Interviewer: The target is an EthD domain-containing protein from Rhodobacterales.

Its sequence is: MAIARVSSFDFTTPESMRNALQRYKEEREIIFPHLELSMCVNTGPASFVDIAVYPDQDAADSNKEARQKFHDDVFGSSLKDEFYYEGDIDYFYQSETFKKLAL

The starting minibinder is: MRVLAVYRAANPDPPGGSVTVEVPPDAPRVAVARAVLAALKARAAANGSEPIRKTFFRPKTNTLEYELDGEEYEAELFWDDDLEAFR

In silico complex, binder last:
């Protein structure tokens, strides 16, 4: 069963958030090899939520140590708050035009 | 509705503790986990501890993982029906 992990982050400054997001974009493929989809959603001047999709629970669990190290190394003391949870994906829809989104 | 969270440090194996929170009936499990986390944060602040970090809720096992003062903790959540079993 495919898994979505929802990760909420609140940073000390907008700049520290932008730096964290840039480092995530640069290192994601190495640190999170089983990741099927990631959407980083801006939720405030210094906050975002990441929605990450993995093919199963084992894949979602397999990168715990690497994920924690990345957060410690990159987010460090600039992270004010964090909260994670995950669950089975019961419904997924992607329109024919999804691949054309400008980001 | 009352929810009891029983927590302990993963290593070493010291005595644990608990917090109880009141939540609306039918509150989503994630909302309950956030209420428990708020109670844990308030206790940590009252004790002069560092801010709680690395908080992760696992709905399938009703467990909340977190780091406090350099130690990893796990809290298991129990709802009213389960509380009757722990009297």
């Amino acid at each position: 069963m495919a898994i979505a992990r929802v990760s909420s982050f609140d940073f000390t400054t907008p700049e520290s958030m932008r730096n964290a997001l840039q480092r995530y974009k640069e290192e994601r493929e190495i640190i999170f090899p089983h990741l099927e989809l990631s959407m980083c959603v801006n939720t405030g001047p210094a906050s975002f939520v990441d929605i990450a999709v993995y093919p199963d629970q084992d894949a979602a669990d397999s990168n715990k140590e690497a994920r924690q190290k990345f957060h410690d190394d990159v987010f460090g003391s600039s992270l004010k708050d964090e909260f994670y949870y995950e669950g089975d994906i019961d419904y997924f829809y992607q329109s024919e035009t999804f691949k054309k989104l400008a980001l | 509705m009352r929810v009891l969270a029983v927590y302990r440090a993963a290593n070493p194996d010291p005595p644990g503790g608990s917090v109880t929170v009141e939540v609306p009936p039918d509150a989503p499990r994630v909302a309950v986990a956030r209420a428990v986390l708020a109670a844990l944060k308030a206790r940590a602040a009252a004790n002069g501890s560092e801010p709680i970090r690395k908080t992760f809720f696992r709905p399938k096992t009703n467990t909340l993982e977190y780091e406090l003062d350099g130690e990893e903790y796990e809290a298991e959540l129990f709802w009213d029906d389960d509380l009757e079993a722990f009297r």

Designer: Every structure and change in binding discussed here is predicted, not measured.

Interviewer: Tell me what the binder edit T55V does to predicted affinity for the target.

Designer: Leaves it about the same, so the starting sequence remains the working design. Thr55, on the binder's third strand, hydrogen-bonds to the backbones of target Glu82 and Tyr84. Valine keeps the Tyr84 bond, loses the Glu82 bond and rests against target Phe83. The loss and gain may cancel.

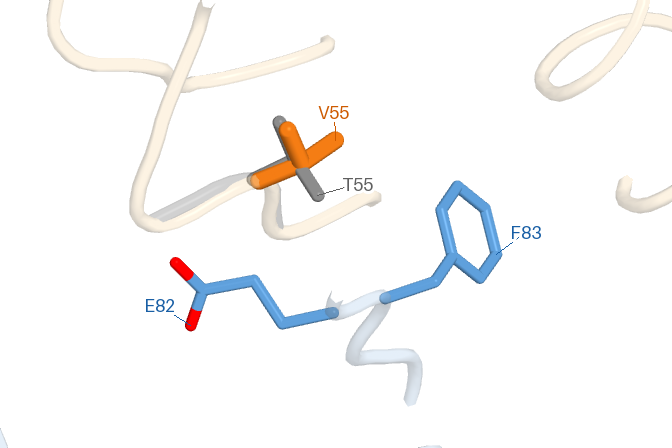
T55V beside target Glu82 and Phe83, with the old side chain gray, the new one orange and target residues blue. Throughout, dashed lines are the polar contacts of just the one model drawn; only those that persist from model to model count as bonds in the text.

Interviewer: What's the predicted effect of R53E on binding?

Designer: Negative. Arg53, in a binder loop, forms a salt bridge with target Asp72. Glutamate would face that acid with a like charge, a plausible cause, though the variant has no reliable pose to inspect. Arg53 stays.

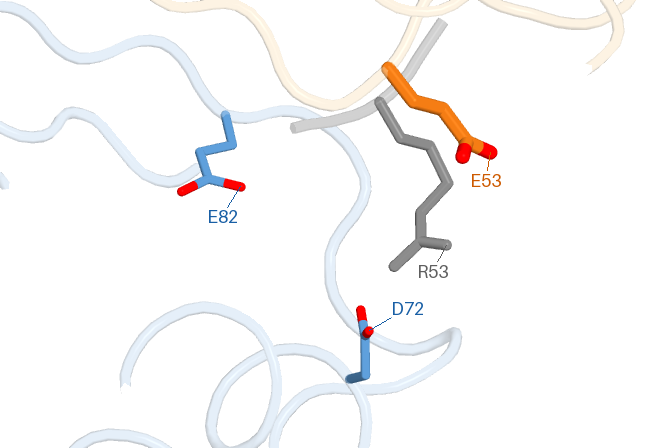
R53E with target Asp72 and Glu82.

Interviewer: In the computational model, does V30M tighten or loosen the complex?

Designer: It loosens it greatly, and is dropped. Val30, on the binder's first helix, sits against target Phe83 and Tyr85. The methionine variant cannot be placed with confidence, so I can only infer that a longer side chain fits poorly against those rings.

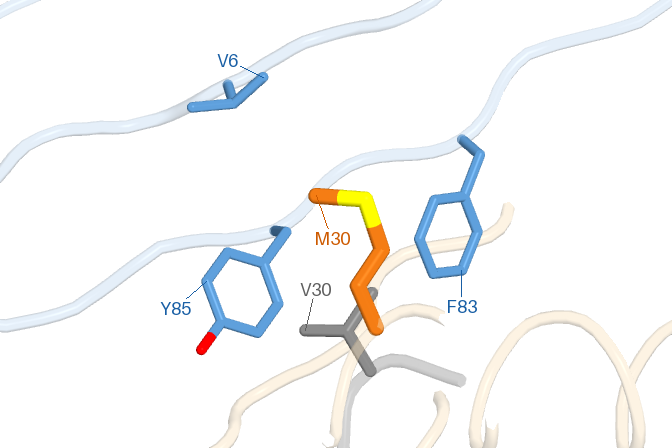
V30M with target Val6, Phe83 and Tyr85.

Interviewer: What does A33G do to predicted affinity?

Designer: Leaves it essentially unchanged, so Ala33 stays. Either residue at this binder helix position only grazes target Phe83. Elsewhere, binder Val30 loses its contact with Phe83, while binder Phe56 and Lys60 gain packing against target Tyr85 and Asp88, respectively.

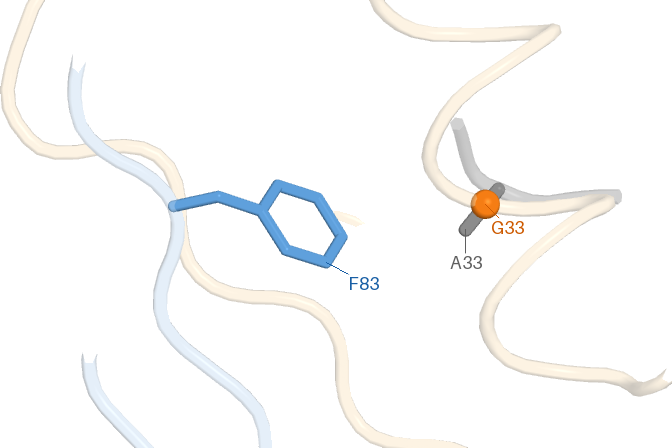
A33G with target Phe83.

Interviewer: What's the computed effect of K54R/K60R?

Designer: Neutral. Both arginines preserve the lysines' salt bridges, from binder strand position 54 to target Asp72 and from binder loop position 60 to target Asp88. Arg54 adds packing against target Gln68, and Arg60 a hydrogen bond to target Gln57. The extra contacts bring no clear benefit, and the pair is not kept.

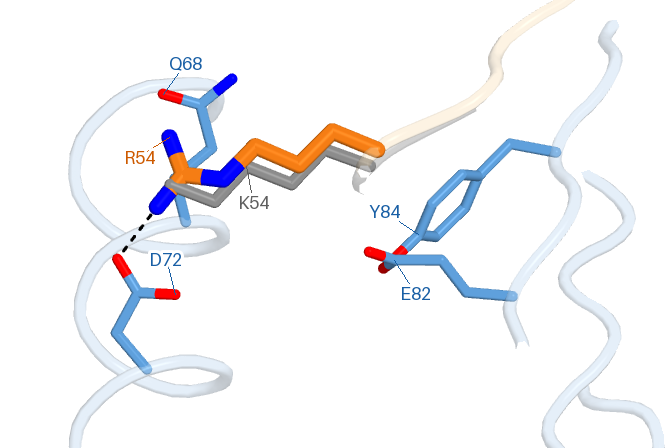
K54R with target Gln68, Asp72, Glu82 and Tyr84.

Interviewer: Does R34I tighten or loosen the modelled complex?

Designer: Neither, so Arg34 stays. Both residues lean on target Phe83 from the binder's first helix, suggesting that isoleucine can stand in for arginine's hydrocarbon stem. Binder Phe56 trades a contact with target Arg5 for one with Tyr85, and binder Lys54 loses a backbone hydrogen bond to target Glu82.

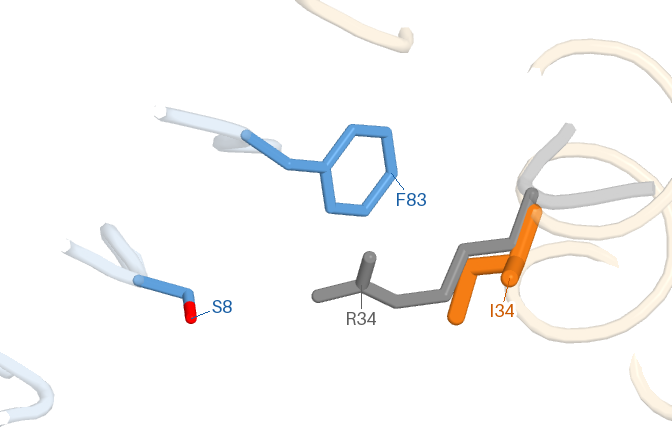
R34I with target Ser8 and Phe83.

Interviewer: Tell me what F57I does to expected affinity.

Designer: Lowers it sharply. Phe57, on the binder's third strand, lies against target Phe83 and Tyr85 while its backbone pairs with target Tyr84. No trustworthy pose emerges with isoleucine. It is hydrophobic too, so the ring's size and flat shape probably matter. The working design keeps Phe57.

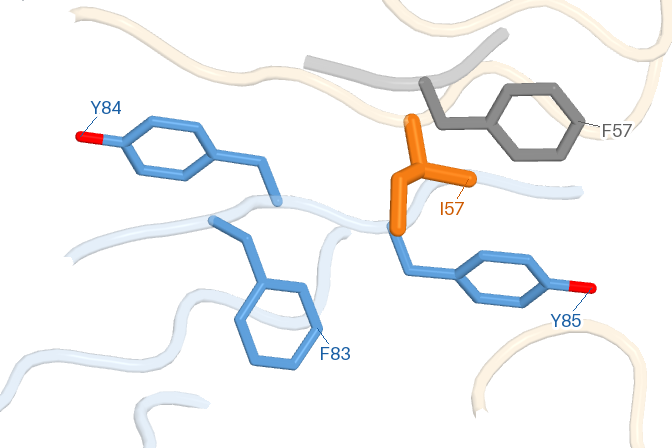
F57I with target Phe83, Tyr84 and Tyr85.

Interviewer: What's the predicted effect of A31P/K54R on binding?

Designer: Positive, and this becomes the working design. Binder helix position 31 makes no lasting target contact before or after. Binder Arg54 keeps the salt bridge to target Asp72 and the backbone hydrogen bond to Glu82, and adds packing and a hydrogen bond with target Gln68. Binder Phe56 loses touch with target Arg5, and binder Arg58 loses its bridge to target Asp61. It is tempting to credit arginine, but it was also in the neutral K54R/K60R pair, and neither edit is tested alone.

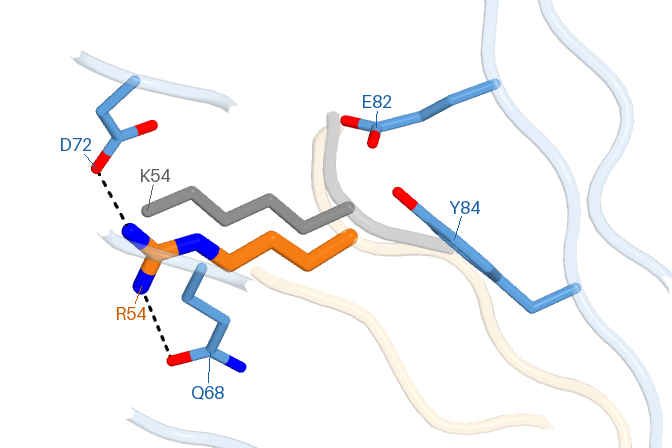
K54R with target Gln68, Asp72, Glu82 and Tyr84.

Interviewer: In the model, does R54P/F57R tighten or loosen the complex?

Designer: It loosens it severely, and both edits are discarded. There is no dependable pose, but proline cannot bridge to target Asp72 and tends to distort strands, while arginine at binder position 57 puts a charge where a ring met target Phe83. Either or both could be responsible.

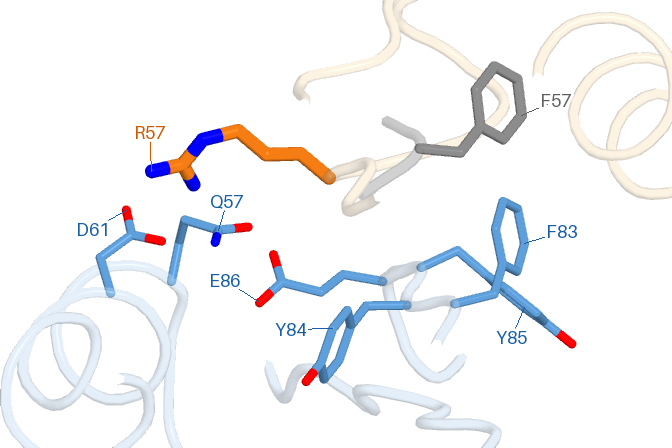
F57R, with the variant laid onto the earlier design's pose, near target Gln57, Asp61, Phe83, Tyr84, Tyr85 and Glu86.

Interviewer: What does T55V do to predicted affinity in this working design?

Designer: Leaves it about where it is. The exchange is the same as before: valine gives up the hydrogen bond to the backbone of target Glu82, touches target Phe83 and stays paired with Tyr84. The binder keeps Thr55.

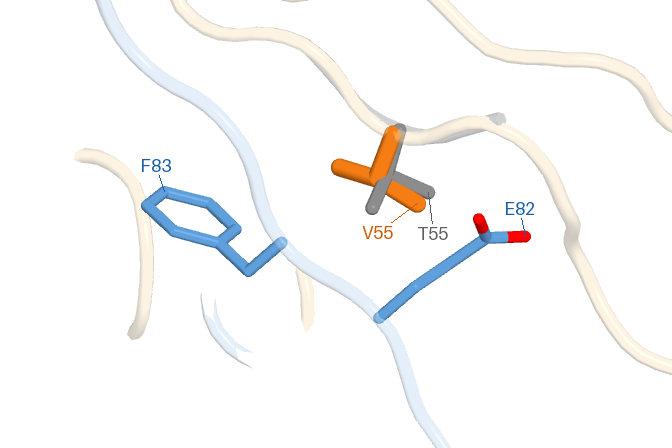
T55V with target Glu82 and Phe83.

Interviewer: And the computed effect of P25D?

Designer: Neutral. Position 25 lies in a binder loop, where neither proline nor aspartate steadily engages the target, so the new charge presumably has little to act on. The edit is not carried forward.

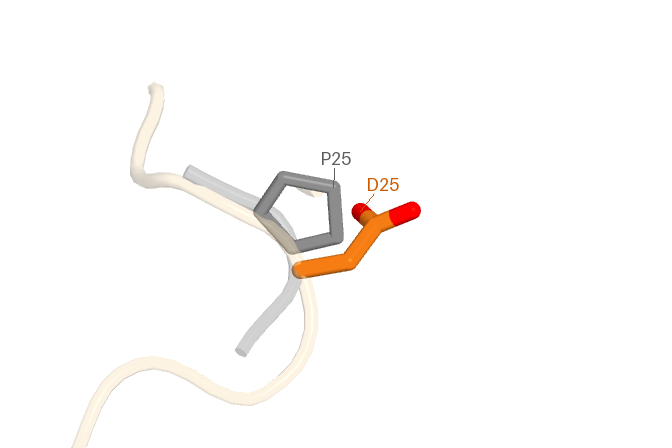
P25D, with no target residue close enough to be drawn.

Interviewer: Does K41R/R54Y tighten or loosen the modelled complex?

Designer: Neither, and the working design stands. On the binder's first helix, Arg41 bridges to target Asp81 just as lysine does. Binder Tyr54 replaces the salt bridge to target Asp72 with a hydrogen bond and packing, and still touches target Gln68, though without hydrogen-bonding to it. At least in this pairing, position 54 seems to manage without a charge.

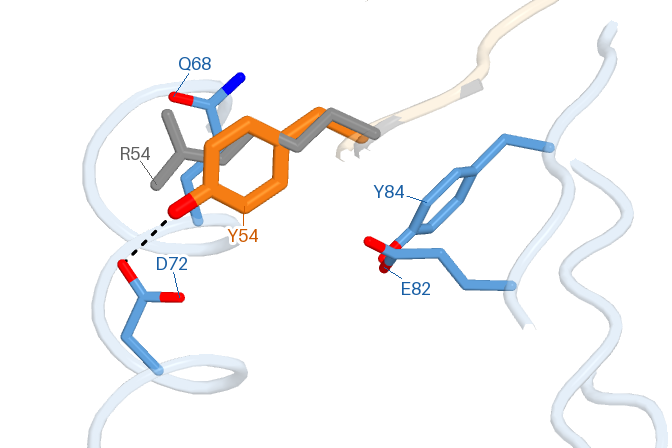
R54Y with target Gln68, Asp72, Glu82 and Tyr84.

Interviewer: Tell me what L37V does to predicted affinity.

Designer: Raises it greatly, and Val37 joins the working design. Leucine and valine both contact target Phe83 from the binder's first helix, and the differences appear elsewhere. Binder Arg53 gives up its bridge to target Asp72 and pairs backbone to backbone with target Glu82. Binder Arg54 loses its hydrogen bonds to target Gln68 and Glu82, but gains packing and a salt bridge with Glu82. My inference is that the shorter side chain lets the binder settle differently along the target strand and extend the pairing.

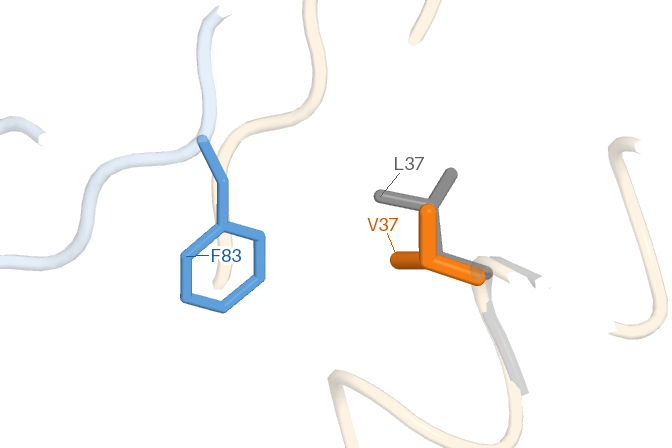
L37V with target Phe83.

Interviewer: What's the expected effect of K41L/L64Q on binding?

Designer: Strongly negative, so neither is kept. Leucine at binder position 41 loses the salt bridge to target Asp81 and finds no steady replacement. Position 64, on the binder's fourth strand, only brushes target Phe83 either way, though a polar glutamine might disturb the binder's own packing. Binder Arg53 and Arg54 also lose their new contacts with target Glu82. Other contacts appear, including bridges from binder Arg53 and Arg58 to target Asp72 and Glu86, but apparently do not compensate. The blame cannot be assigned to one edit.

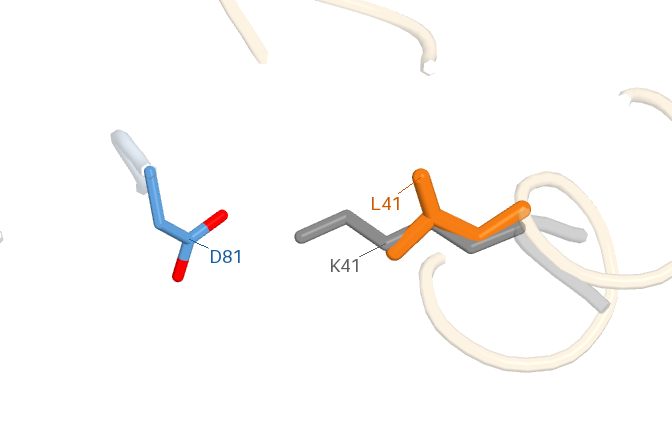
K41L with target Asp81.

Interviewer: With binder Val37 in place, does T55V tighten or loosen the modelled complex?

Designer: It loosens it, so Thr55 stays. Valine again touches target Phe83, but position 55 loses its backbone pairing with target Glu82. So does binder Arg53, which returns to target Asp72, and binder Arg54 loses its packing and salt bridge with Glu82. An edit that was neutral twice now has a cost, probably because there is a fuller network around Glu82 to disrupt.

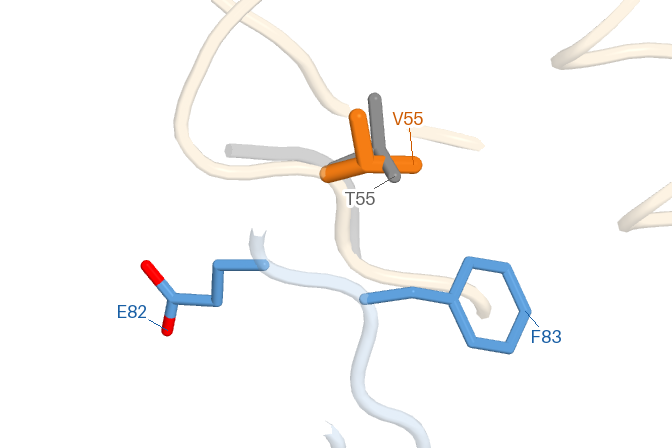
T55V with target Glu82 and Phe83.

Interviewer: What does F56S do to computed affinity?

Designer: Lowers it a great deal, and it is dropped. From the binder's third strand, Phe56 spreads across target Lys64, Tyr84, Tyr85 and Glu86. Serine reaches only Tyr84, and is likely too small to cover that surface. Binder Arg54 also loses its bridge to target Glu82 and its contact with Tyr84.

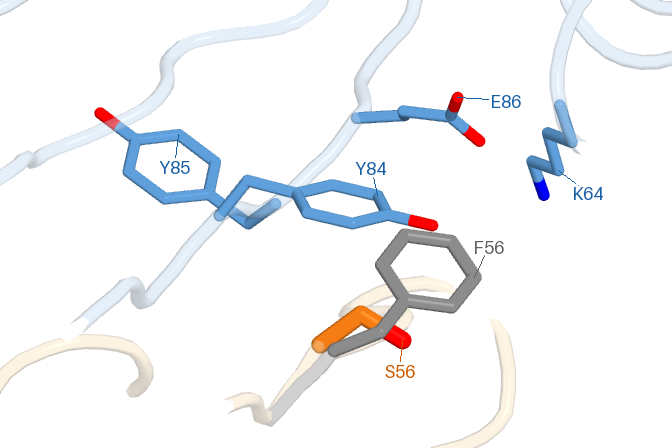
F56S with target Lys64, Tyr84, Tyr85 and Glu86.

Interviewer: What's the predicted effect of F56W/R58E?

Designer: Negative. Tryptophan, though larger, also keeps only the contact with target Tyr84, which suggests that fit matters more than bulk. Further along the binder strand, Arg58 sits near the like charge of target Lys64, but glutamate just exchanges that for a like charge at target Glu86. Either edit could contribute, and both are left out.

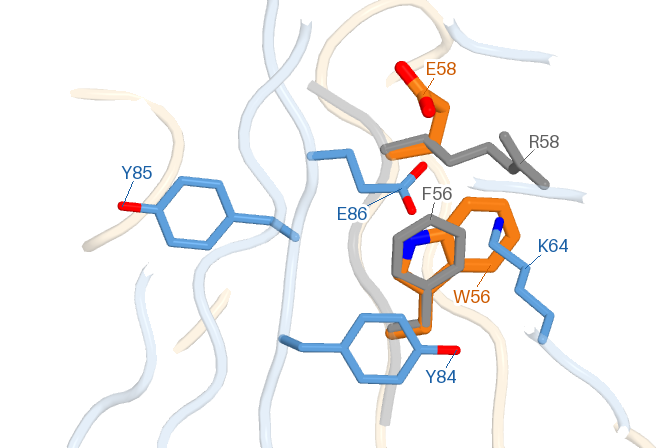
F56W/R58E with target Lys64, Tyr84, Tyr85 and Glu86.

Interviewer: Which design is best overall?

Designer: The one carrying A31P/L37V/K54R. It is predicted to bind far better than the start, and its interface is modelled with confidence.

Its sequence is: MRVLAVYRAANPDPPGGSVTVEVPPDAPRVPVARAVVAALKARAAANGSEPIRRTFFRPKTNTLEYELDGEEYEAELFWDDDLEAFR

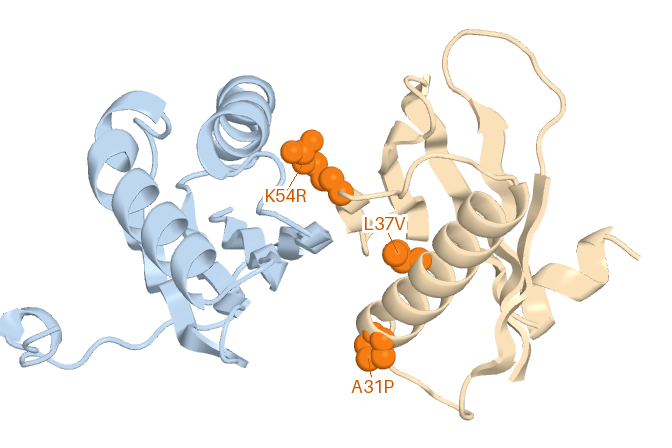
The whole final complex, with the target pale blue, the binder pale orange and the side chains that differ from the start as orange spheres.

Interviewer: So what does this target want from a binder?

Designer: The predictions favor a binder strand paired with the target backbone at Glu82 and Tyr84, through binder Thr55, Phe57 and the nearby loop residue Arg53. They favor phenylalanine at both binder positions 56 and 57, and compact valines at helix positions 30 and 37, so that target Phe83, Tyr84 and Tyr85 are covered by side chains that fit them.

Around that core, the favored design meets target acids with positive residues: binder Lys41 with target Asp81, binder Arg54 with target Asp72 and Glu82, and binder Lys60 with target Asp88. These positions have some latitude, since paired edits tolerate arginine at 41 or 60 and tyrosine at 54.

The predictions argue against methionine at binder position 30, glutamate at 53, serine at 56 and isoleucine at 57, and against the pairs R54P/F57R, K41L/L64Q and F56W/R58E. They also disfavor valine at 55 once Val37 is present, so an edit that looks harmless needs another look whenever the interface shifts.